# Editing a nanobody against an Aquimarina lipocalin-like protein

The binder, a nanobody, covered strands and adjoining loops of a lipocalin-like domain-containing protein from Aquimarina, a surface where exposed aromatic rings lay among acidic side chains. All structures and outcomes here came from prediction, not measurement.

Target sequence: MKKITFLFFLTSMLIFQSCSSDSDEDSGASLPDEITYGREKVTISSALIEDFGNGFNGYNYDFTLKGTLDGKEYSFYVELYSPVIENDNRFRSGIFSYNPNPTEPAFFFDDAYITVDGQRVNVTGGKITVNANSDTNFEFTTDVSIENGKSMSVLYDGQFTVVSGR

Starting binder, numbered sequentially rather than by an antibody scheme: QVQLVESGGGLVQAGGSLRLSCAASGYTSSIFKYGWFRQAPGKEREGVAAMSSDGSRILYADSVKGRFTISRDKGKNTVYLQMDSLKPEDTATYYCAAKYFDELNGVKTQWGQGTQVTVSS

Structure prediction before any mutation:
């Protein structure tokens, strides 16, 4: 049975291929690597994970994904927490729910926002799905609401720069 | 820029209490989250407590729940960690951290220099 995420269906508005040196054209299988904000579609050019380790009811990775359109920087930021299982202290793939007051280990986030040209707009609810392809390569998709009510999504499937959260 | 200075560490007997302070200066209005971390010799750094800048969202490590309390003064840029019922395993260097928004570079994390807490049996 094929798993179909609701965000995967919403990405059928696929744009013609990016211009990078991608010689392995995999038609129709890749998600767009873009931030959508209102009518704007912004190609993601930077993807960062900061590893903050165990603590705070889970294992913490902070994700930052950025792109530039018409001289404006668009940056999505989220702090993701995954459950820590006894003797297995690592970040885990899953579906992360907005939960600002967690009472037990779960897949959650409590702080996320999009910044557009220096102006921050908070995420107010929803879910973020992360699937690991490797230790540094992840599929990252959002189904979230933001405080100004505009549509906003982030879809990325690729390499991240992974650094210590110092 | 943001700067953080911790204070209040020291030597205390098991069962005792300490209150750590973290004074923030600089562009403190852009801070949206404070945290306390600790690192004991030979161990990975671990998160202890975190709080949104308005105080409405608070997280604790399971190992300190019920014993440690993060708080802040309204009107001051100072965050506290009240540590009660201290145990030898709480012995560590404690670091304050603040996440803030930098107009040019997005989210940044600033760390303090650390303050030593030693709990004797």
């Amino acid at each position: 049975m094929k798993k179909i995420t609701f965000l995967f269906f919403l990405t059928s508005m696929l744009i013609f291929q990016s211009c990078s040196s991608d010689s392995d054209e995999d038609s129709g299988a890749s998600l767009p690597d873009e931030i959508t904000y209102g009518r704007e579609k912004v190609t993601i050019s930077s993807a960062l994970i900061e590893d903050f380790g165990n603590g705070f009811n889970g294992y913490n990775y902070d994700f930052t994904l950025k792109g530039t359109l018409d001289g404006k920087e668009y940056s999505f930021y989220v702090e993701l927490y995954s459950p820590v299982i006894e003797n297995d202290n690592r970040f885990r793939s899953g579906i992360f729910s907005y939960n600002p007051n967690p009472t037990e280990p779960a897949f959650f986030f409590d702080d996320a926002y999009i910044t557009v040209d220096g102006q921050r707009v908070n995420v107010t609810g929803g879910k973020i799905t992360v699937n690991a392809n490797s230790d540094t390569n992840f599929e990252f998709t959002t189904d979230v609401s933001i405080e100004n009510g505009k549509s906003m999504s982030v879809l990325y499937d690729g390499q991240f720069t992974v650094v210590s959260g110092r | 820029q943001v700067q953080l200075v911790e204070s209040g560490g020291g030597l205390v007997q098991a069962g005792g209490s300490l209150r750590l302070s973290c004074a923030a200066s600089g562009y403190t209005s852009s801070i949206f989250k404070y945290g306390w971390f600790r690192q004991a010799p030979g161990k990975e750094r671990e998160g202890v407590a975190a709080m949104s800048s308005d105080g409405s969202r608070i997280l604790y490590a399971d190992s300190v729940k019920g014993r440690f309390t993060i708080s802040r003064d309204k009107g001051k840029n100072t965050v506290y960690l009240q540590m009660d019922s201290l145990k030898p395993e709480d012995t560590a260097t404690y670091y304050c951290a603040a996440k803030y928004f930098d107009e040019l570079n997005g989210v940044k994390t600033q760390w303090g220099q650390g303050t030593q807490v030693t709990v004797s049996s």

At the start, the binder's framework residues Phe37 and Trp111 rested on target Phe52, while its three binding loops, CDR1 to CDR3, offered Lys33, Arg57 and Lys99 to the target's carboxylates.

Variant 1. The edits were Arg57 to Tyr, Leu59 to Phe and Val107 to Ile. In CDR2, Arg57 had formed a salt bridge with target Asp111, and Leu59 had touched target Phe56, Tyr81 and Pro102; in CDR3, Val107 had met target Tyr77 and Tyr113. Were the binder to take on these edits, the predicted result would be a large loss of binding. No reliable placement emerged, perhaps reflecting the lost charge or added bulk.

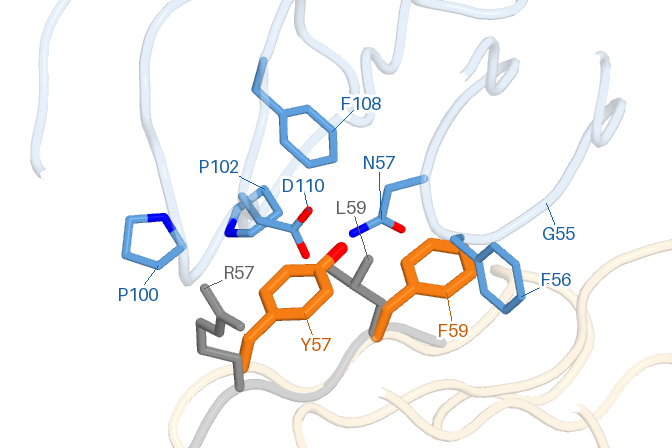
Arg57 to Tyr and Leu59 to Phe are overlaid on the earlier pose, with old side chains gray, new ones orange, and target residues, including Phe56, Pro100 and Asp110, blue. Dashes in these pictures mark polar contacts in a single prediction; the text follows the consensus of the predictions, so the two can differ.

Variant 2. Lys33 to Tyr in CDR1 came with Arg57 to Lys and Leu59 to Met. Lys33 had paired with target Glu79 and Asp110, Arg57 with target Asp111, and Leu59 had leaned on target Phe56. With these edits, the modelled complex seemed far more loosely bound. Its geometry was uncertain, but removing a positive charge between two acids was one plausible cost.

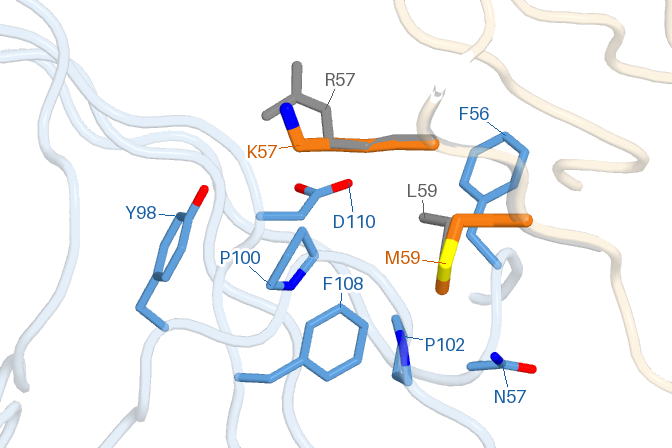
Arg57 to Lys and Leu59 to Met are overlaid on the earlier pose near target Phe56, Pro100 and Asp110.

Variant 3. This combined Ser52 to Tyr and Leu59 to Arg in CDR2 with Leu104 to Arg in CDR3. Only Leu59 had made steady contacts, around target Phe56. The predicted outcome for engagement of the target was an improvement, and all three edits were carried forward. Tyr52 lay against target Asp111 and hydrogen-bonded to it, Arg59 kept target Phe56 while bridging to Asp110, and Arg104 grazed target Glu73. Binder Lys33 lost its bridge to Asp110, while framework Glu44 and Arg45 gained hydrogen bonds. Polar partners probably suited this acidic patch, though no single edit could be credited.

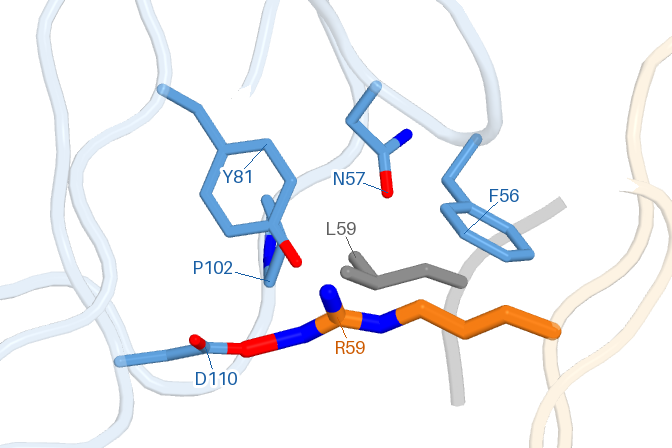
Leu59 to Arg is shown with target Phe56, Tyr81 and Asp110.

Variant 4. Arg59 to Gln accompanied Asn105 to Arg and Thr109 to Val in CDR3. Arg59 had bridged to target Asp110, while Asn105 and Thr109 had hydrogen-bonded to target Lys66 and Glu50, respectively. Were the binder to adopt these edits, much weaker binding would be expected. The pose was unresolved. Possible causes included the missing charge at 59, the missing hydroxyl at 109, and an arginine near the target's lysine.

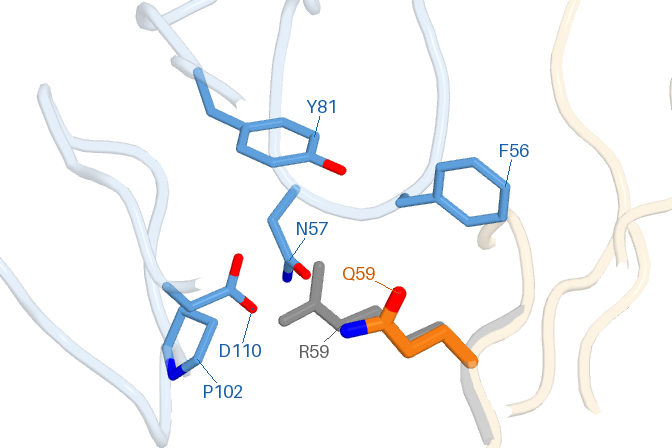
Arg59 to Gln is overlaid on the earlier pose beside target Phe56 and Asp110.

Variant 5. Arg104 to Leu restored the starting residue where arginine had only brushed target Glu73. With this edit, the modelled complex seemed about as tightly bound, and Arg104 stayed. Leucine made similarly slight contact, and binder Arg59 gained a hydrogen bond to target Tyr81. The gain in variant 3 therefore probably arose from the CDR2 edits.

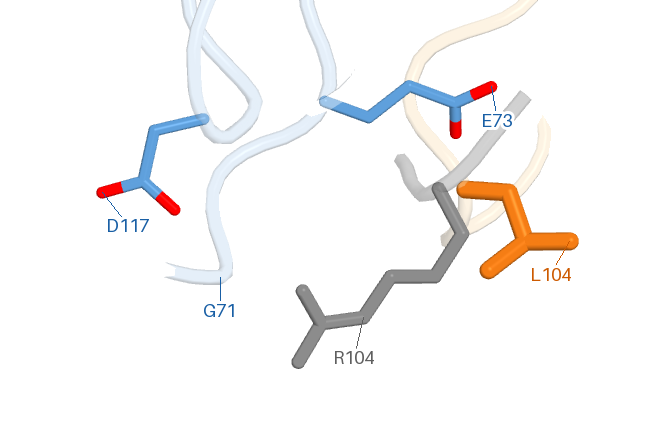
Arg104 to Leu is shown near target Glu73 and Asp117.

Variant 6. The edits were Phe32 to Gln and Lys33 to Arg in CDR1, and Phe101 to Pro in CDR3. The two rings had rested on target Tyr113 and Arg120, respectively, and Lys33 had bridged target Glu79 and Asp111. The computed outcome for engagement was a large loss. No dependable pose remained; removing two aromatic faces or constraining CDR3 with proline might have contributed.

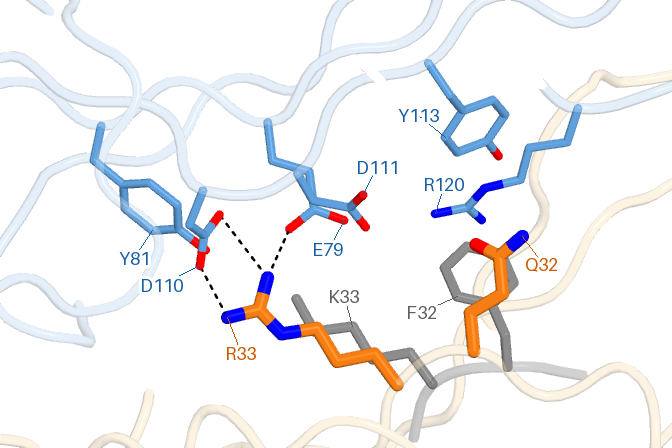
Lys33 to Arg and Phe32 to Gln are shown with target Glu79, Asp111 and Tyr113.

Variant 7. Lys108 to Met changed a CDR3 residue with no lasting target contact. Were the binder to take on this edit, the predicted result would be improved binding, so Met108 joined the best design so far. The uncharged methionine made no steady contact either, leaving the gain unexplained by the interface.

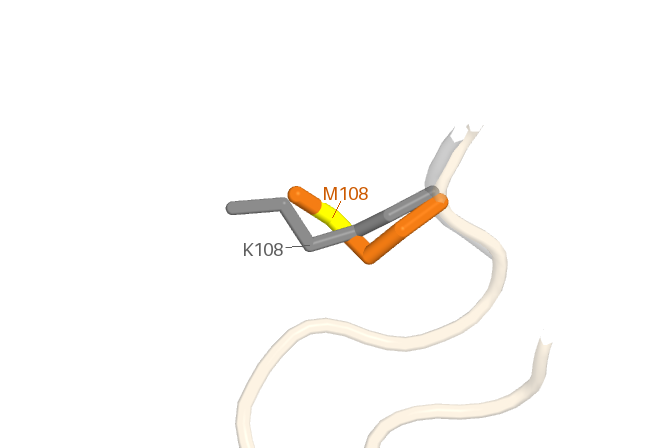
Lys108 to Met is shown with no target residue close enough to draw.

Variant 8. Arg59 to Leu replaced the side chain that lay on target Phe56 and paired with Asp110. With this reversion, the predicted complex seemed far more loosely bound, and the binder could not be placed reliably. Arginine probably served twice, its hydrocarbon stem meeting the ring and its charged tip the acid. Leucine had been workable in the starting design, so its cost apparently depended on the other edits.

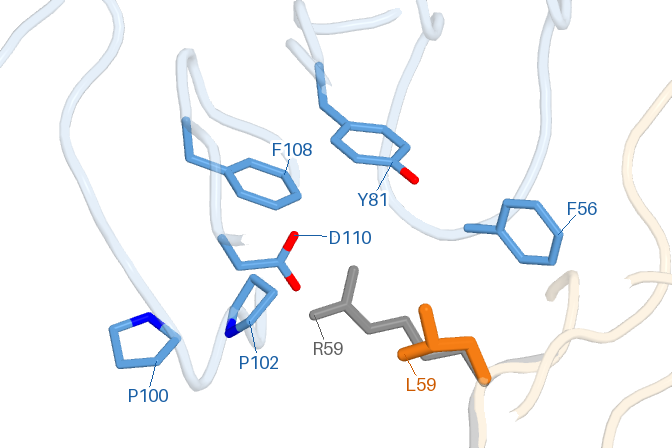
Arg59 to Leu is overlaid on the earlier pose near target Phe56, Tyr81 and Asp110.

Variant 9. CDR3 received Lys99 to Phe, Glu103 to Pro and Val107 to Thr. Lys99 had engaged target Phe52, Asp62 and Tyr77, Glu103 had skimmed target Gly118, and Val107 had rested on Tyr77. The expected outcome for engagement was a large loss, with no trustworthy pose. Phenylalanine's inability to replace lysine's salt bridge and hydrogen bond was one possible cause, inseparable from the other edits.

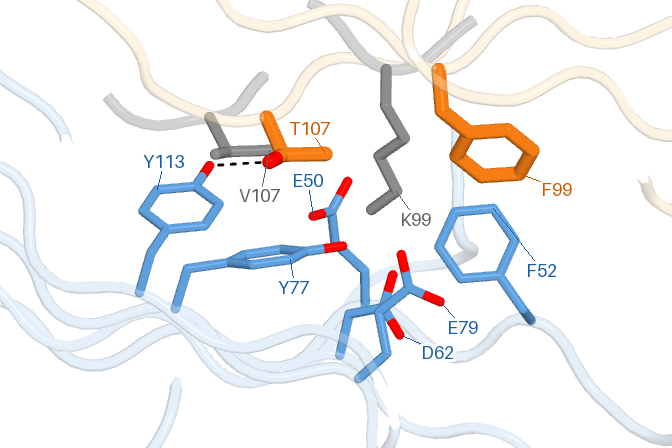
Lys99 to Phe and Val107 to Thr are shown with target Phe52, Asp62 and Tyr77.

Variant 10. The edits were Arg57 to Lys, Val107 to Ala and Thr109 to Ser. Arg57 had bridged target Asp110 and Asp111, Val107 had touched target Tyr77, and Thr109 had lain against target Glu50 and Phe52. Were the binder to accept all three, predicted binding would weaken. Lys57 bridged only Asp111, though it reached the backbone of Asp110. Ala107 still met Tyr77, and Ser109 kept a hydrogen bond to Glu50 but lost its packing. Binder Phe32 left target Tyr113, while Lys99 gained a bridge to target Glu79. Small losses from smaller side chains probably added up.

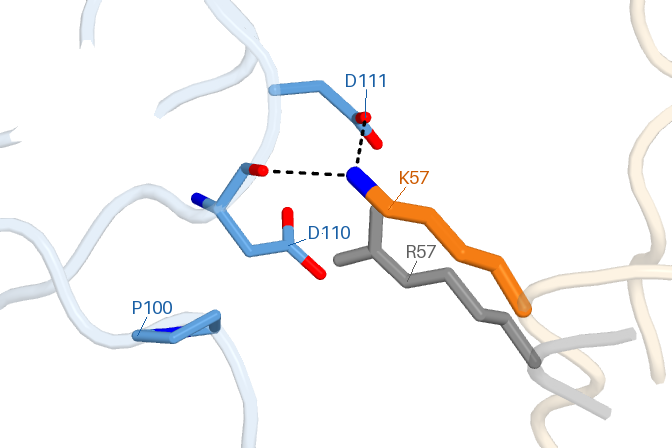
Arg57 to Lys is shown with target Pro100, Asp110 and Asp111.

Variant 11. Arg57 to Asp reversed the charge facing target Asp110 and Asp111. With this edit, the computed complex seemed much more loosely bound. No convincing pose survived, most likely because a short acidic side chain replaced attraction with repulsion.

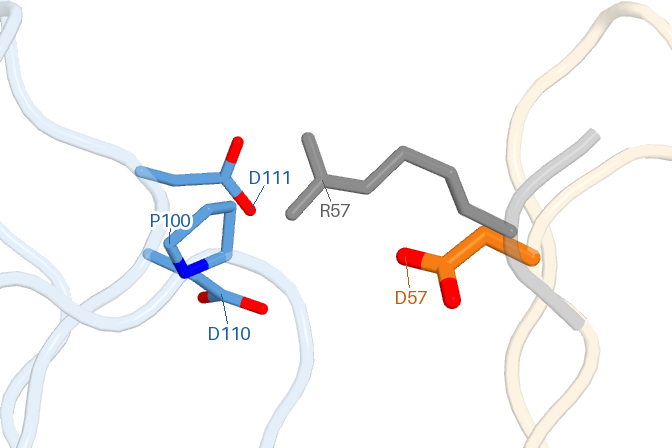
Arg57 to Asp is shown beside target Pro100, Asp110 and Asp111.

Variant 12. Phe32 to Trp, Tyr52 to Val and Val107 to Leu changed residues touching target Tyr113, Asp111 and Tyr77, respectively. The predicted outcome for engagement was a large loss. Trp32 reached both target tyrosines and Leu107 kept Tyr77, but Val52 lost Asp111, and binder Phe101 left target Thr115. Extra aromatic contact apparently could not offset these losses, though the responsible edit remained unknown.

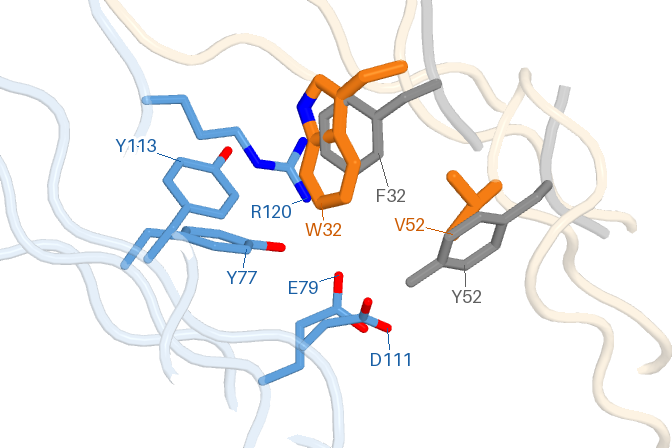
Phe32 to Trp and Tyr52 to Val are shown with target Tyr77, Asp111 and Tyr113.

Variant 13. Gly106 to Ile added a branched side chain where CDR3 had scarcely reached target Ser75. Were the binder to take on this edit, the predicted result would be a large improvement in binding, and Ile106 was kept. It settled against target Thr115, binder Asn105 gained hydrogen bonds to target Thr115 and Gly118, and binder Phe101 shifted from Thr115 to target Tyr113. Binder Phe32 and Tyr52 gave up packing contacts. Isoleucine probably filled unused space and steadied a loop that glycine had left flexible.

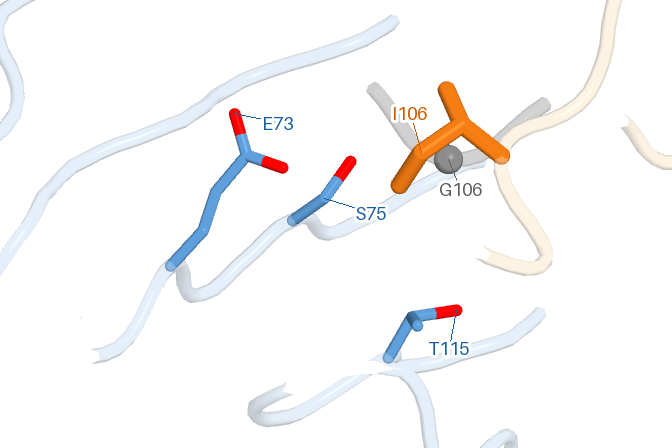
Gly106 to Ile is shown with target Glu73, Ser75 and Thr115.

Variant 14. Phe101 to Asp replaced the ring lying against target Tyr113 and Arg120. With this edit, the modelled complex seemed far more loosely bound than that of the best design so far. Asp101 only grazed Tyr113 and formed no salt bridge with Arg120. Binder Asn105 lost hydrogen bonds to target Thr115 and Arg120, and binder Ile106 left Thr115, suggesting that the ring had supported the surrounding loop.

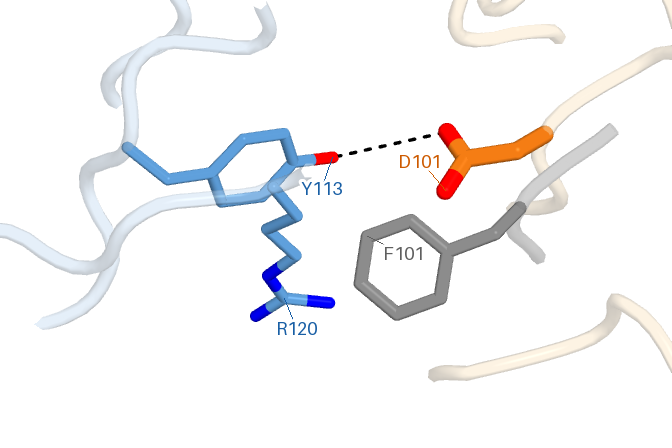
Phe101 to Asp is shown with target Tyr113 and Arg120.

Variant 15. Phe101 to Leu put a smaller hydrophobic residue at the same contact with target Tyr113 and Arg120. The predicted outcome for engagement was a loss, though a milder one than with aspartate. Leu101 merely brushed Arg120, and binder Asn105 lost its hydrogen bond there. Hydrophobicity alone seemed insufficient; the ring's breadth probably mattered.

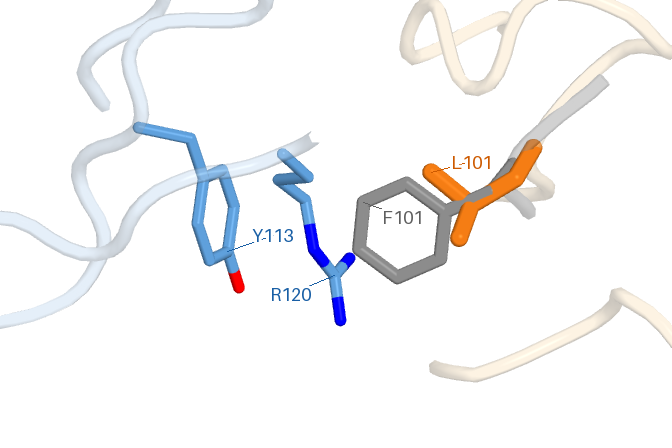
Phe101 to Leu is shown beside target Tyr113 and Arg120.

The best design overall was variant 13, predicted to bind far better than the start. It carried Ser52 to Tyr, Leu59 to Arg, Leu104 to Arg, Gly106 to Ile and Lys108 to Met.

Final binder: QVQLVESGGGLVQAGGSLRLSCAASGYTSSIFKYGWFRQAPGKEREGVAAMYSDGSRIRYADSVKGRFTISRDKGKNTVYLQMDSLKPEDTATYYCAAKYFDERNIVMTQWGQGTQVTVSS

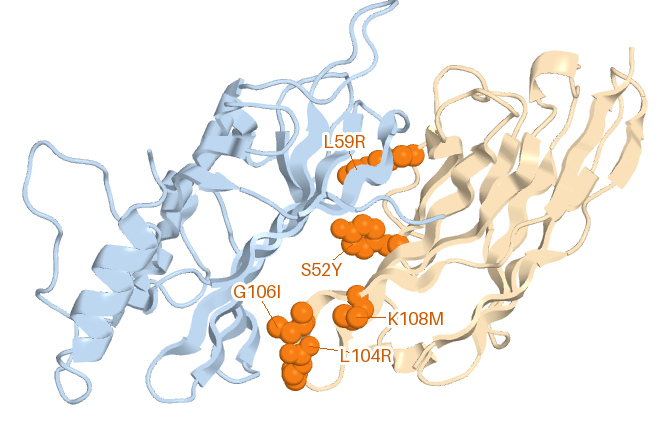
The final complex shows the target in pale blue and the binder in pale orange, with side chains that differ from the start as orange spheres.

The predictions favored a binder that met the target's acids with positive charge: arginine at 57 and 59 around target Asp110 and Asp111, supported by Lys33, Lys99 and the hydroxyls of Tyr52 and Thr109, although those four were edited only in combinations. In CDR3 they favored an aromatic ring at 101, a branched hydrophobic side chain at 106 and, for unclear reasons, methionine over lysine at 108; position 104 accepted arginine or leucine. The unedited framework residues Phe37 and Trp111 continued to cover target Phe52. The predictions disfavored an acid at 57, a return to leucine at 59, and trading the ring at 101 for a smaller or acidic side chain.